Client: How can a small helical binder grip a surface where greasy side chains lie among lysines, arginines and glutamates? My target is a PAS domain-containing protein from Kiloniella.

Target: MKALIKFRHSKSQAFYDYWCQLPKTGVLPEKKHLKPEQIPNLLATMIVYELVSHDLIRIRLMGSTVEERFGGRRTGTNYLDMVEDHRKFSASAALWAQVENSCGMYALLEQELVSGRLAYIEALGLPVSNDEGKYPVLFFQSNEVHKDNDEPREKSQQDLVNDDDSLLKYIRVVERSYFDLGMGIPELRD

Starting binder: NEKLLQIILKLQFYIIIGVDDEETMEKMEAKYDELVEAYDAGNYDDAMKLIKELRDMLDEYRKSQR

Predicted complex (target, then binder):
Amino acid sequence: MKALIKFRHSKSQAFYDYWCQLPKTGVLPEKKHLKPEQIPNLLATMIVYELVSHDLIRIRLMGSTVEERFGGRRTGTNYLDMVEDHRKFSASAALWAQVENSCGMYALLEQELVSGRLAYIEALGLPVSNDEGKYPVLFFQSNEVHKDNDEPREKSQQDLVNDDDSLLKYIRVVERSYFDLGMGIPELRD
Amino acid sequence: NEKLLQIILKLQFYIIIGVDDEETMEKMEAKYDELVEAYDAGNYDDAMKLIKELRDMLDEYRKSQR
Repeated sequence: MKALIKFRHSKSQAFYDYWCQLPKTGVLPEKKHLKPEQIPNLLATMIVYELVSHDLIRIRLMGSTVEERFGGRRTGTNYLDMVEDHRKFSASAALWAQVENSCGMYALLEQELVSGRLAYIEALGLPVSNDEGKYPVLFFQSNEVHKDNDEPREKSQQDLVNDDDSLLKYIRVVERSYFDLGMGIPELRD
Repeated sequence: NEKLLQIILKLQFYIIIGVDDEETMEKMEAKYDELVEAYDAGNYDDAMKLIKELRDMLDEYRKSQR
């Protein structure tokens, strides 16, 4: 029996429920069967990654709500440029594990927003089959959630004048886990 | 303004799910970048024209895939 999965944010849950209802040949829906008119409320919080190589995770879509958190558009860039150097290998390996094992990923991220406020982000990643495309793709919902007793932090005036530092370097993974979509769960955890 | 942004996001989604050819993808993404720049600048008449151009490019691509 498939386990019921409950996500913290209703948009994450809505995307998971939508994904589960799509037609599947095996355990995955085909990319072409996703219809944006069926999920209009989820587009602003969506990220789509294209996995070109272990060192290049191309952002193909970043919803407007996600762009606001980063203070700008990141579409067309390498996701790993937003990841701290010592975490790049494991971040890439986690995304590749999803496509290689046909599994979902849940992550709770801590991110310093452009405002200087710390926020907790629920990241839900779901694979699709992309046999007609050149590279695998992953669809993510990226939703702000609450952590108990967490207060926003404003950047100081000094931080606002110094714009050579990107909040992209301050995404921290609080937790990461995989979940079964019908092919089991990989041994790779944390 | 919010409705226009929703249309723009849908177009990006349609490119991703519907276009498999790398050269075609690059051309549509370049046009999409023009659209986003026009929208961000408040040039909504230009944005509407670019939306039409992108829709036409997508329609032509779909016909070529039969």

Consultant: It must cover the nonpolar patch while accommodating the charges. Binder helix 1 lies along target Pro36, Leu43 and Leu61, while helix 2 faces target Arg58, Arg60 and Arg73. All structures and outcomes here are predicted by computer, not measured.

Client: Take L9H. Binder Leu9, in helix 1, rests against target Leu43.

Consultant: It is expected to reduce affinity. Histidine keeps Leu43, adds target Ala44 and hydrogen-bonds to target Ser64, but binder Gln6 and Ile16 each lose a contact, which may outweigh those additions.

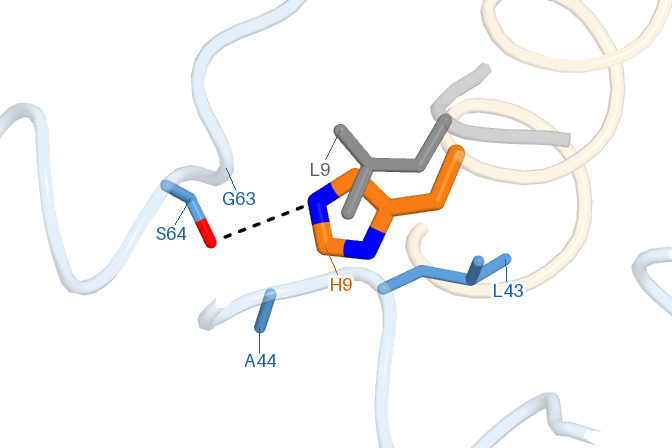
L9H near target Leu43, Ala44 and Ser64, with the old side chain gray, the new one orange and target residues blue. Throughout, dashed lines are the polar contacts of just the one model drawn; the description keeps to bonds found in a majority of the models.

Client: What about L5F with Y14F, both in helix 1? Leu5 touches target Ser64; Tyr14 touches target Pro36 and hydrogen-bonds to target Glu37.

Consultant: Computed binding goes down sharply. Both phenylalanines keep the packing, but the Glu37 bond disappears with the hydroxyl. That may matter, though neither mutation is assessed alone.

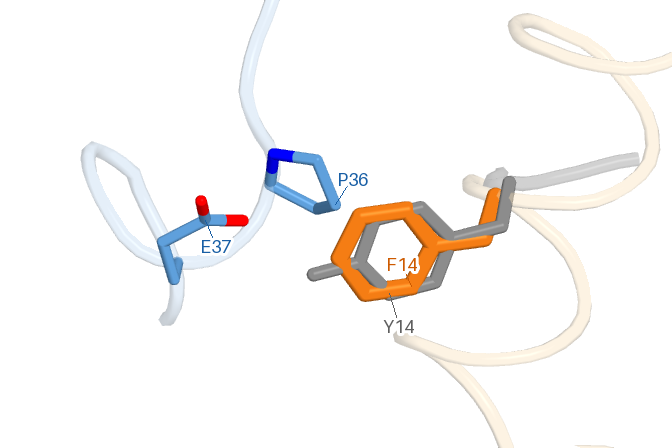
Y14F beside target Pro36 and Glu37.

Client: And I17V? Ile17, in helix 1, contacts target Lys31 and Leu34.

Consultant: A predicted gain, making this candidate the running best. Valine touches target Lys31 and Phe139, and binder Val19 gains a backbone hydrogen bond to Lys31. One less carbon may let the helix settle better.

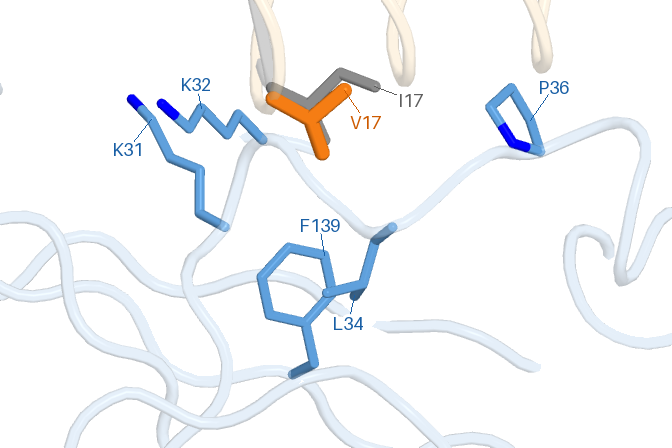
I17V among target Lys31, Leu34 and Phe139.

Client: How does F13Y fare? Phe13, in helix 1, nestles among target Leu34, Pro36, Ile39, Leu43, Met46, Leu61 and Phe139.

Consultant: The predicted effect is strongly negative. Tyrosine retains all but Ile39, yet its hydroxyl finds no hydrogen-bond partner on the target. Burying a polar group in this greasy pocket is probably costly.

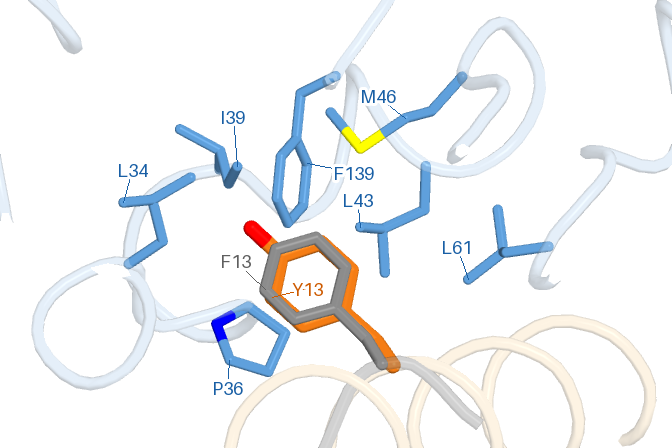
F13Y amid target Leu34, Pro36, Leu43, Met46 and Phe139.

Client: Suppose L5I comes with L9F. In the running best, these leucines touch target Ser64 and Gly63, respectively.

Consultant: That gives a large predicted loss. Ile5 has no lasting contact, Phe9 meets Ser64, and binder Gln6 loses its hydrogen bond. The ring may crowd the helix, but either mutation could be responsible.

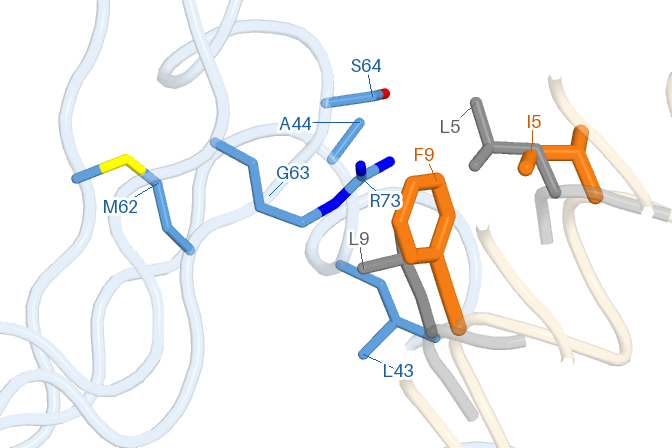
L5I and L9F near target Leu43, Gly63 and Ser64.

Client: What of D40E? Asp40, in helix 2, forms a salt bridge with target Arg73.

Consultant: Computed binding goes down. The bridge disappears, and the longer side chain brings its negative charge near target Glu67. Reach seems to matter as well as charge.

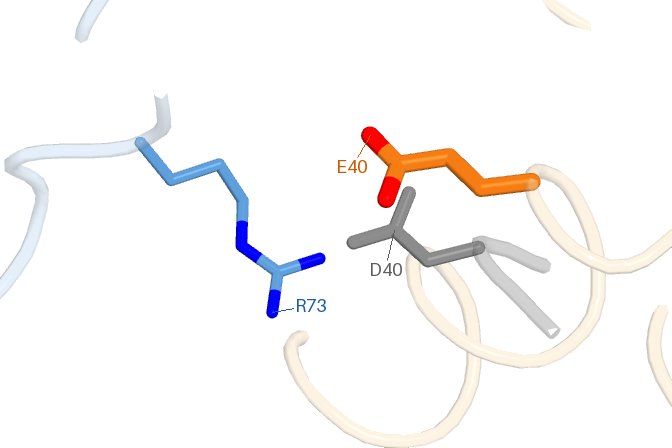
D40E beside target Arg73.

Client: And Q6Y? Gln6, in helix 1, hydrogen-bonds to the backbone of target Pro40.

Consultant: Predicted affinity is essentially unchanged. Tyrosine lies against target Pro40 and Leu43, perhaps trading the bond for comparable packing. Gln6 stays.

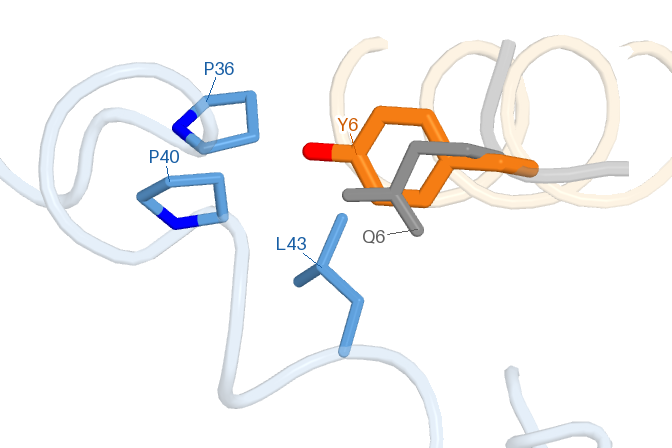
Q6Y near target Pro40 and Leu43.

Client: Consider D33F. Asp33, in helix 2, has no consistent contact with the target.

Consultant: This is expected to enhance affinity, and it joins I17V in the running best. Phenylalanine reaches Thr75 in a target loop, probably burying surface that aspartate leaves unused.

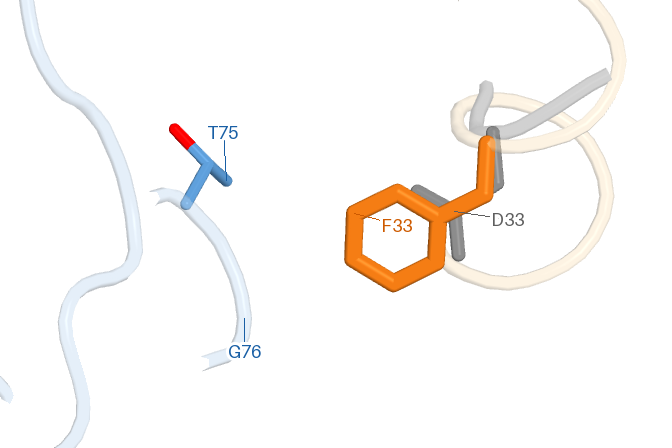
D33F beside target Thr75 and Gly76.

Client: What does L9H do in this background, where Leu9 touches target Leu43?

Consultant: Computed binding holds about level, so leucine stays. Histidine contacts Leu43 and Ala44 and bonds to both the side chain and backbone of target Ser64. This time the neighbouring binder contacts survive, which may explain the difference.

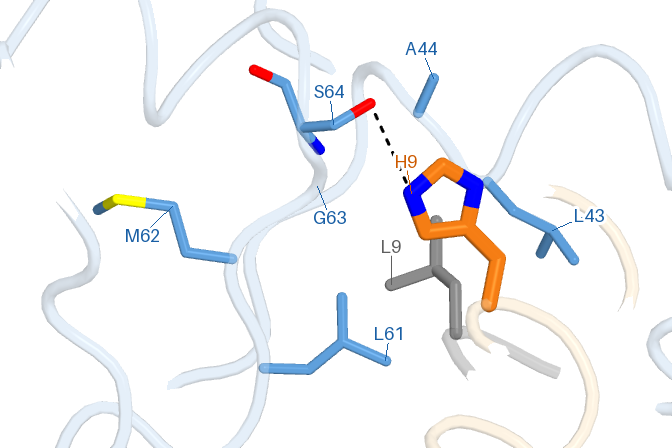
L9H near target Leu43, Ala44 and Ser64.

Client: How about K10Q with F13V? Lys10, in helix 1, only grazes target Pro36 and Leu43, while Phe13 occupies the greasy pocket.

Consultant: The predicted effect is positive, and both enter the running best. Gln10 settles against Pro36 and Leu43, while Val13 keeps only Pro36. Binder Gln6 and Leu9 add packing on target Pro40 and Ala44. The helix may sit better, but the contacts don't readily explain a gain after losing so much pocket packing, and neither mutation can be credited alone.

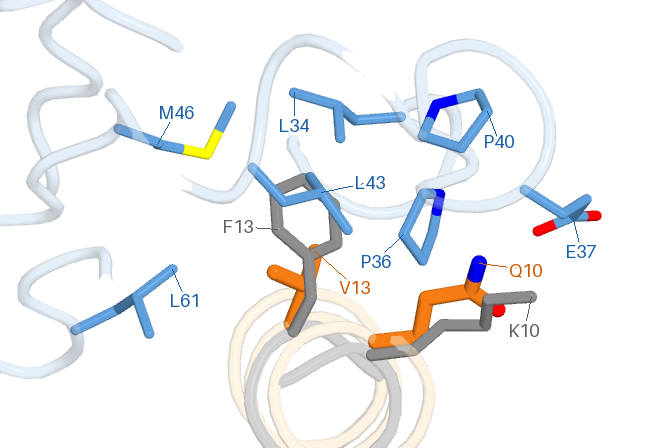
K10Q and F13V near target Pro36, Leu43 and Met46.

Client: And I16W? Ile16, in helix 1, lies against target Val48 and Arg60, with its backbone bonded to target Lys31.

Consultant: It is expected to reduce affinity greatly. Tryptophan keeps those contacts and reaches target Val137, but binder Gln12 and Val19 lose their hydrogen bonds. Its bulk probably displaces its neighbours.

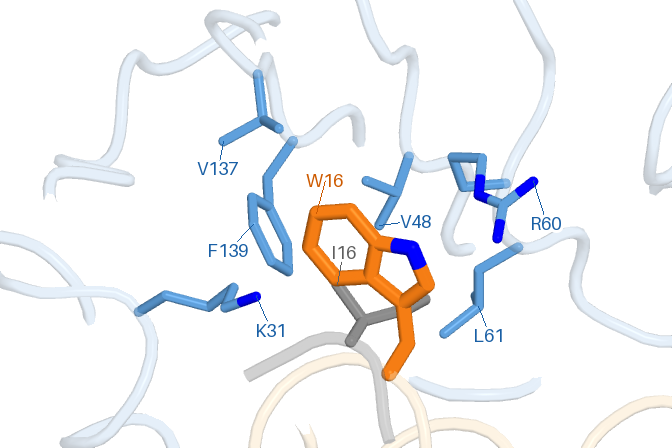
I16W among target Lys31, Val48, Arg60 and Val137.

Client: What about V17M? Val17 now touches target Lys31 and Leu34.

Consultant: The predicted loss is large. Methionine adds target Phe139, while binder Val19 loses its bond to Lys31. Since valine also outperforms isoleucine in the predictions, this spot seems to suit a short side chain.

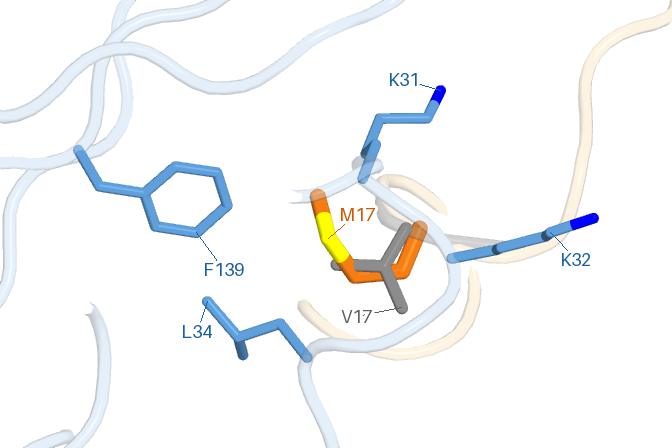
V17M among target Lys31, Leu34 and Phe139.

Client: Take Q12Y. Gln12, in helix 1, bonds to the backbone of target Arg60 and touches target Leu61.

Consultant: The predicted effect is about neutral, and Gln12 remains. Tyrosine merely brushes that region, but binder Gln10 and Tyr32 pick up target Glu37 and Thr75, possibly compensating.

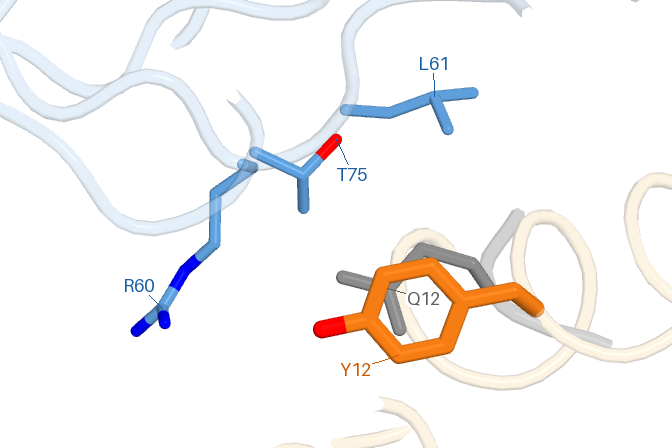
Q12Y near target Arg60, Leu61 and Thr75.

Client: And I16A with D20V? Ile16 packs against target Val48 and Arg60; Asp20, in the binder's loop, pairs with target Lys31 but sits near negatively charged target Glu132.

Consultant: Computed binding falls steeply. Ala16 keeps only its backbone bond, and Val20 touches target Glu132 and Gly133 without a salt bridge. Removing the repulsion apparently cannot repay the lost packing and ion pair, whose separate costs are unknown.

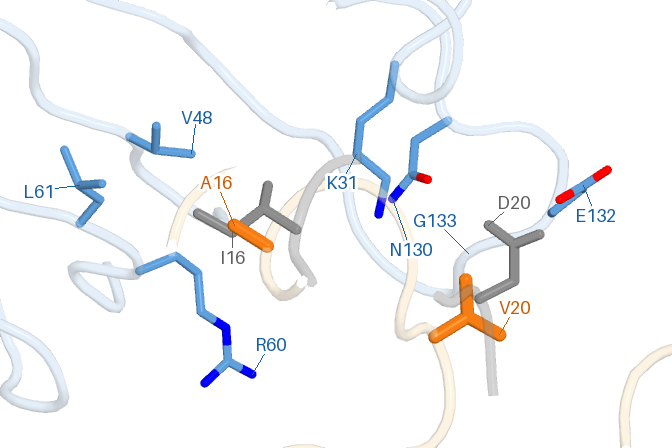
I16A and D20V near target Lys31, Val48, Arg60 and Glu132.

Client: What does E22Q do? Glu22, in helix 2, forms salt bridges with target Arg58 and Arg60, close to target Glu50.

Consultant: Predicted affinity hardly moves, so Glu22 stays. Glutamine only skims target Arg58, Lys134 and Tyr135. Lost attraction and relieved repulsion may cancel.

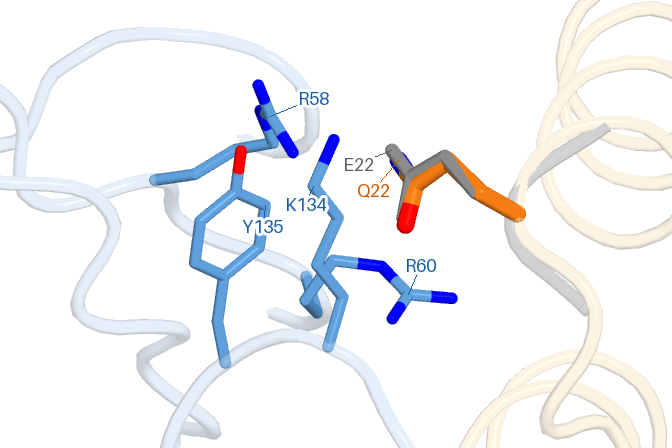
E22Q near target Arg58, Arg60, Lys134 and Tyr135.

Client: And M25F? Met25, in helix 2, leans on target Arg60.

Consultant: There is no clear predicted change, and methionine is kept. Phenylalanine covers the same arginine, so either nonpolar group seems adequate. Binder Glu22 meanwhile trades target Arg58 for Lys134.

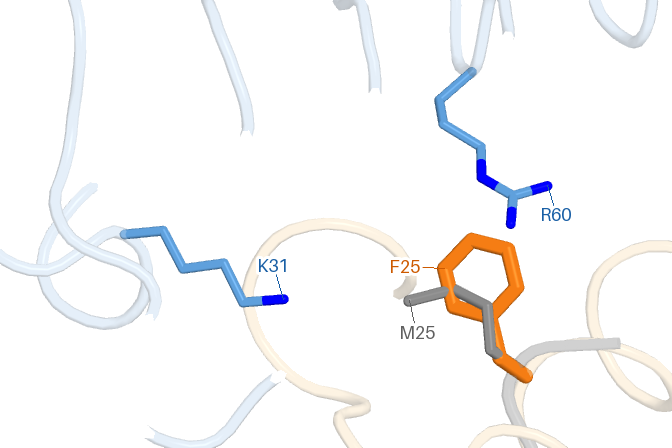
M25F beside target Arg60 and Lys31.

Client: How does L9K fare? Leu9 now contacts target Leu43 and Ala44.

Consultant: It brings a large predicted loss. Lysine pairs with target Glu67, the binder shifts, and its Leu5 and Gln6 lose their contacts. The charge probably draws this position off the nonpolar patch, where both leucine and histidine can sit.

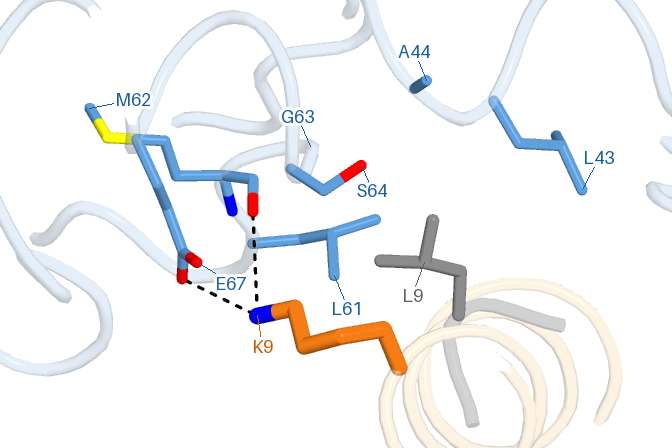
L9K near target Leu43, Ala44 and Glu67.

Client: What about E22K, reversing the charge that pairs with target Arg58 and Arg60?

Consultant: Computed binding stays much the same, so it is not adopted. Lysine makes no persistent target contact. With glutamine also tolerated, those salt bridges appear to contribute little overall.

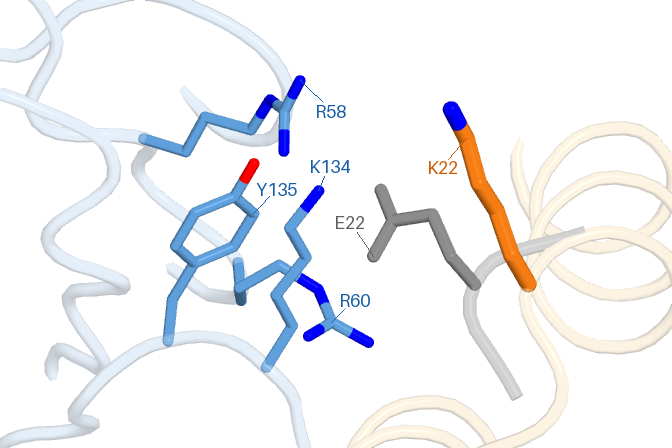
E22K near target Arg58 and Arg60.

Client: Which candidate is best overall?

Consultant: The one carrying K10Q, F13V, I17V and D33F. Its predicted binding is far better than the starting binder's, and its interface is modelled with confidence.

Final binder: NEKLLQIILQLQVYIIVGVDDEETMEKMEAKYFELVEAYDAGNYDDAMKLIKELRDMLDEYRKSQR

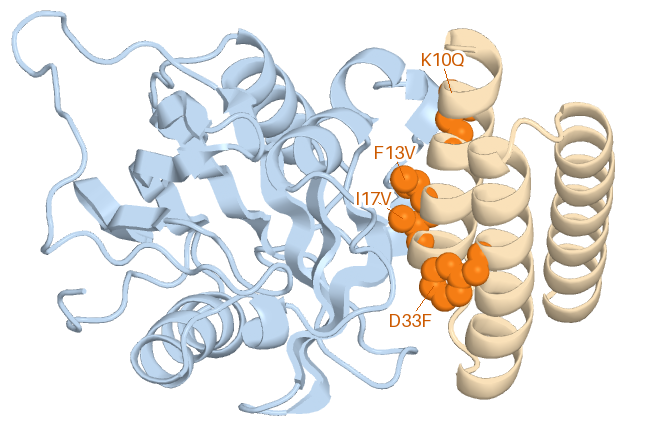
The whole final complex, with the target pale blue, the binder pale orange and side chains that differ from the start as orange spheres.

Client: So what does this target want?

Consultant: The predictions favor compact nonpolar side chains along binder helix 1: Leu9 on target Leu43 and Ala44, Ile16 on target Val48 and Arg60, and Val17 by target Lys31 and Leu34. Gln10 and Val13 are favored as a pair near target Pro36. In helix 2, they favor an aromatic ring at 33 against target Thr75 and a short acid at 40 for target Arg73. Binder Tyr14 and Asp20, partnering target Glu37 and Lys31, look worth keeping, though that evidence comes from paired mutations.

Binder positions 6, 12, 22 and 25 tolerate the substitutions tried. The predictions argue against lysine at 9, tyrosine at 13, tryptophan at 16, methionine at 17 and glutamate at 40. On this surface, fit appears to matter more than adding contacts.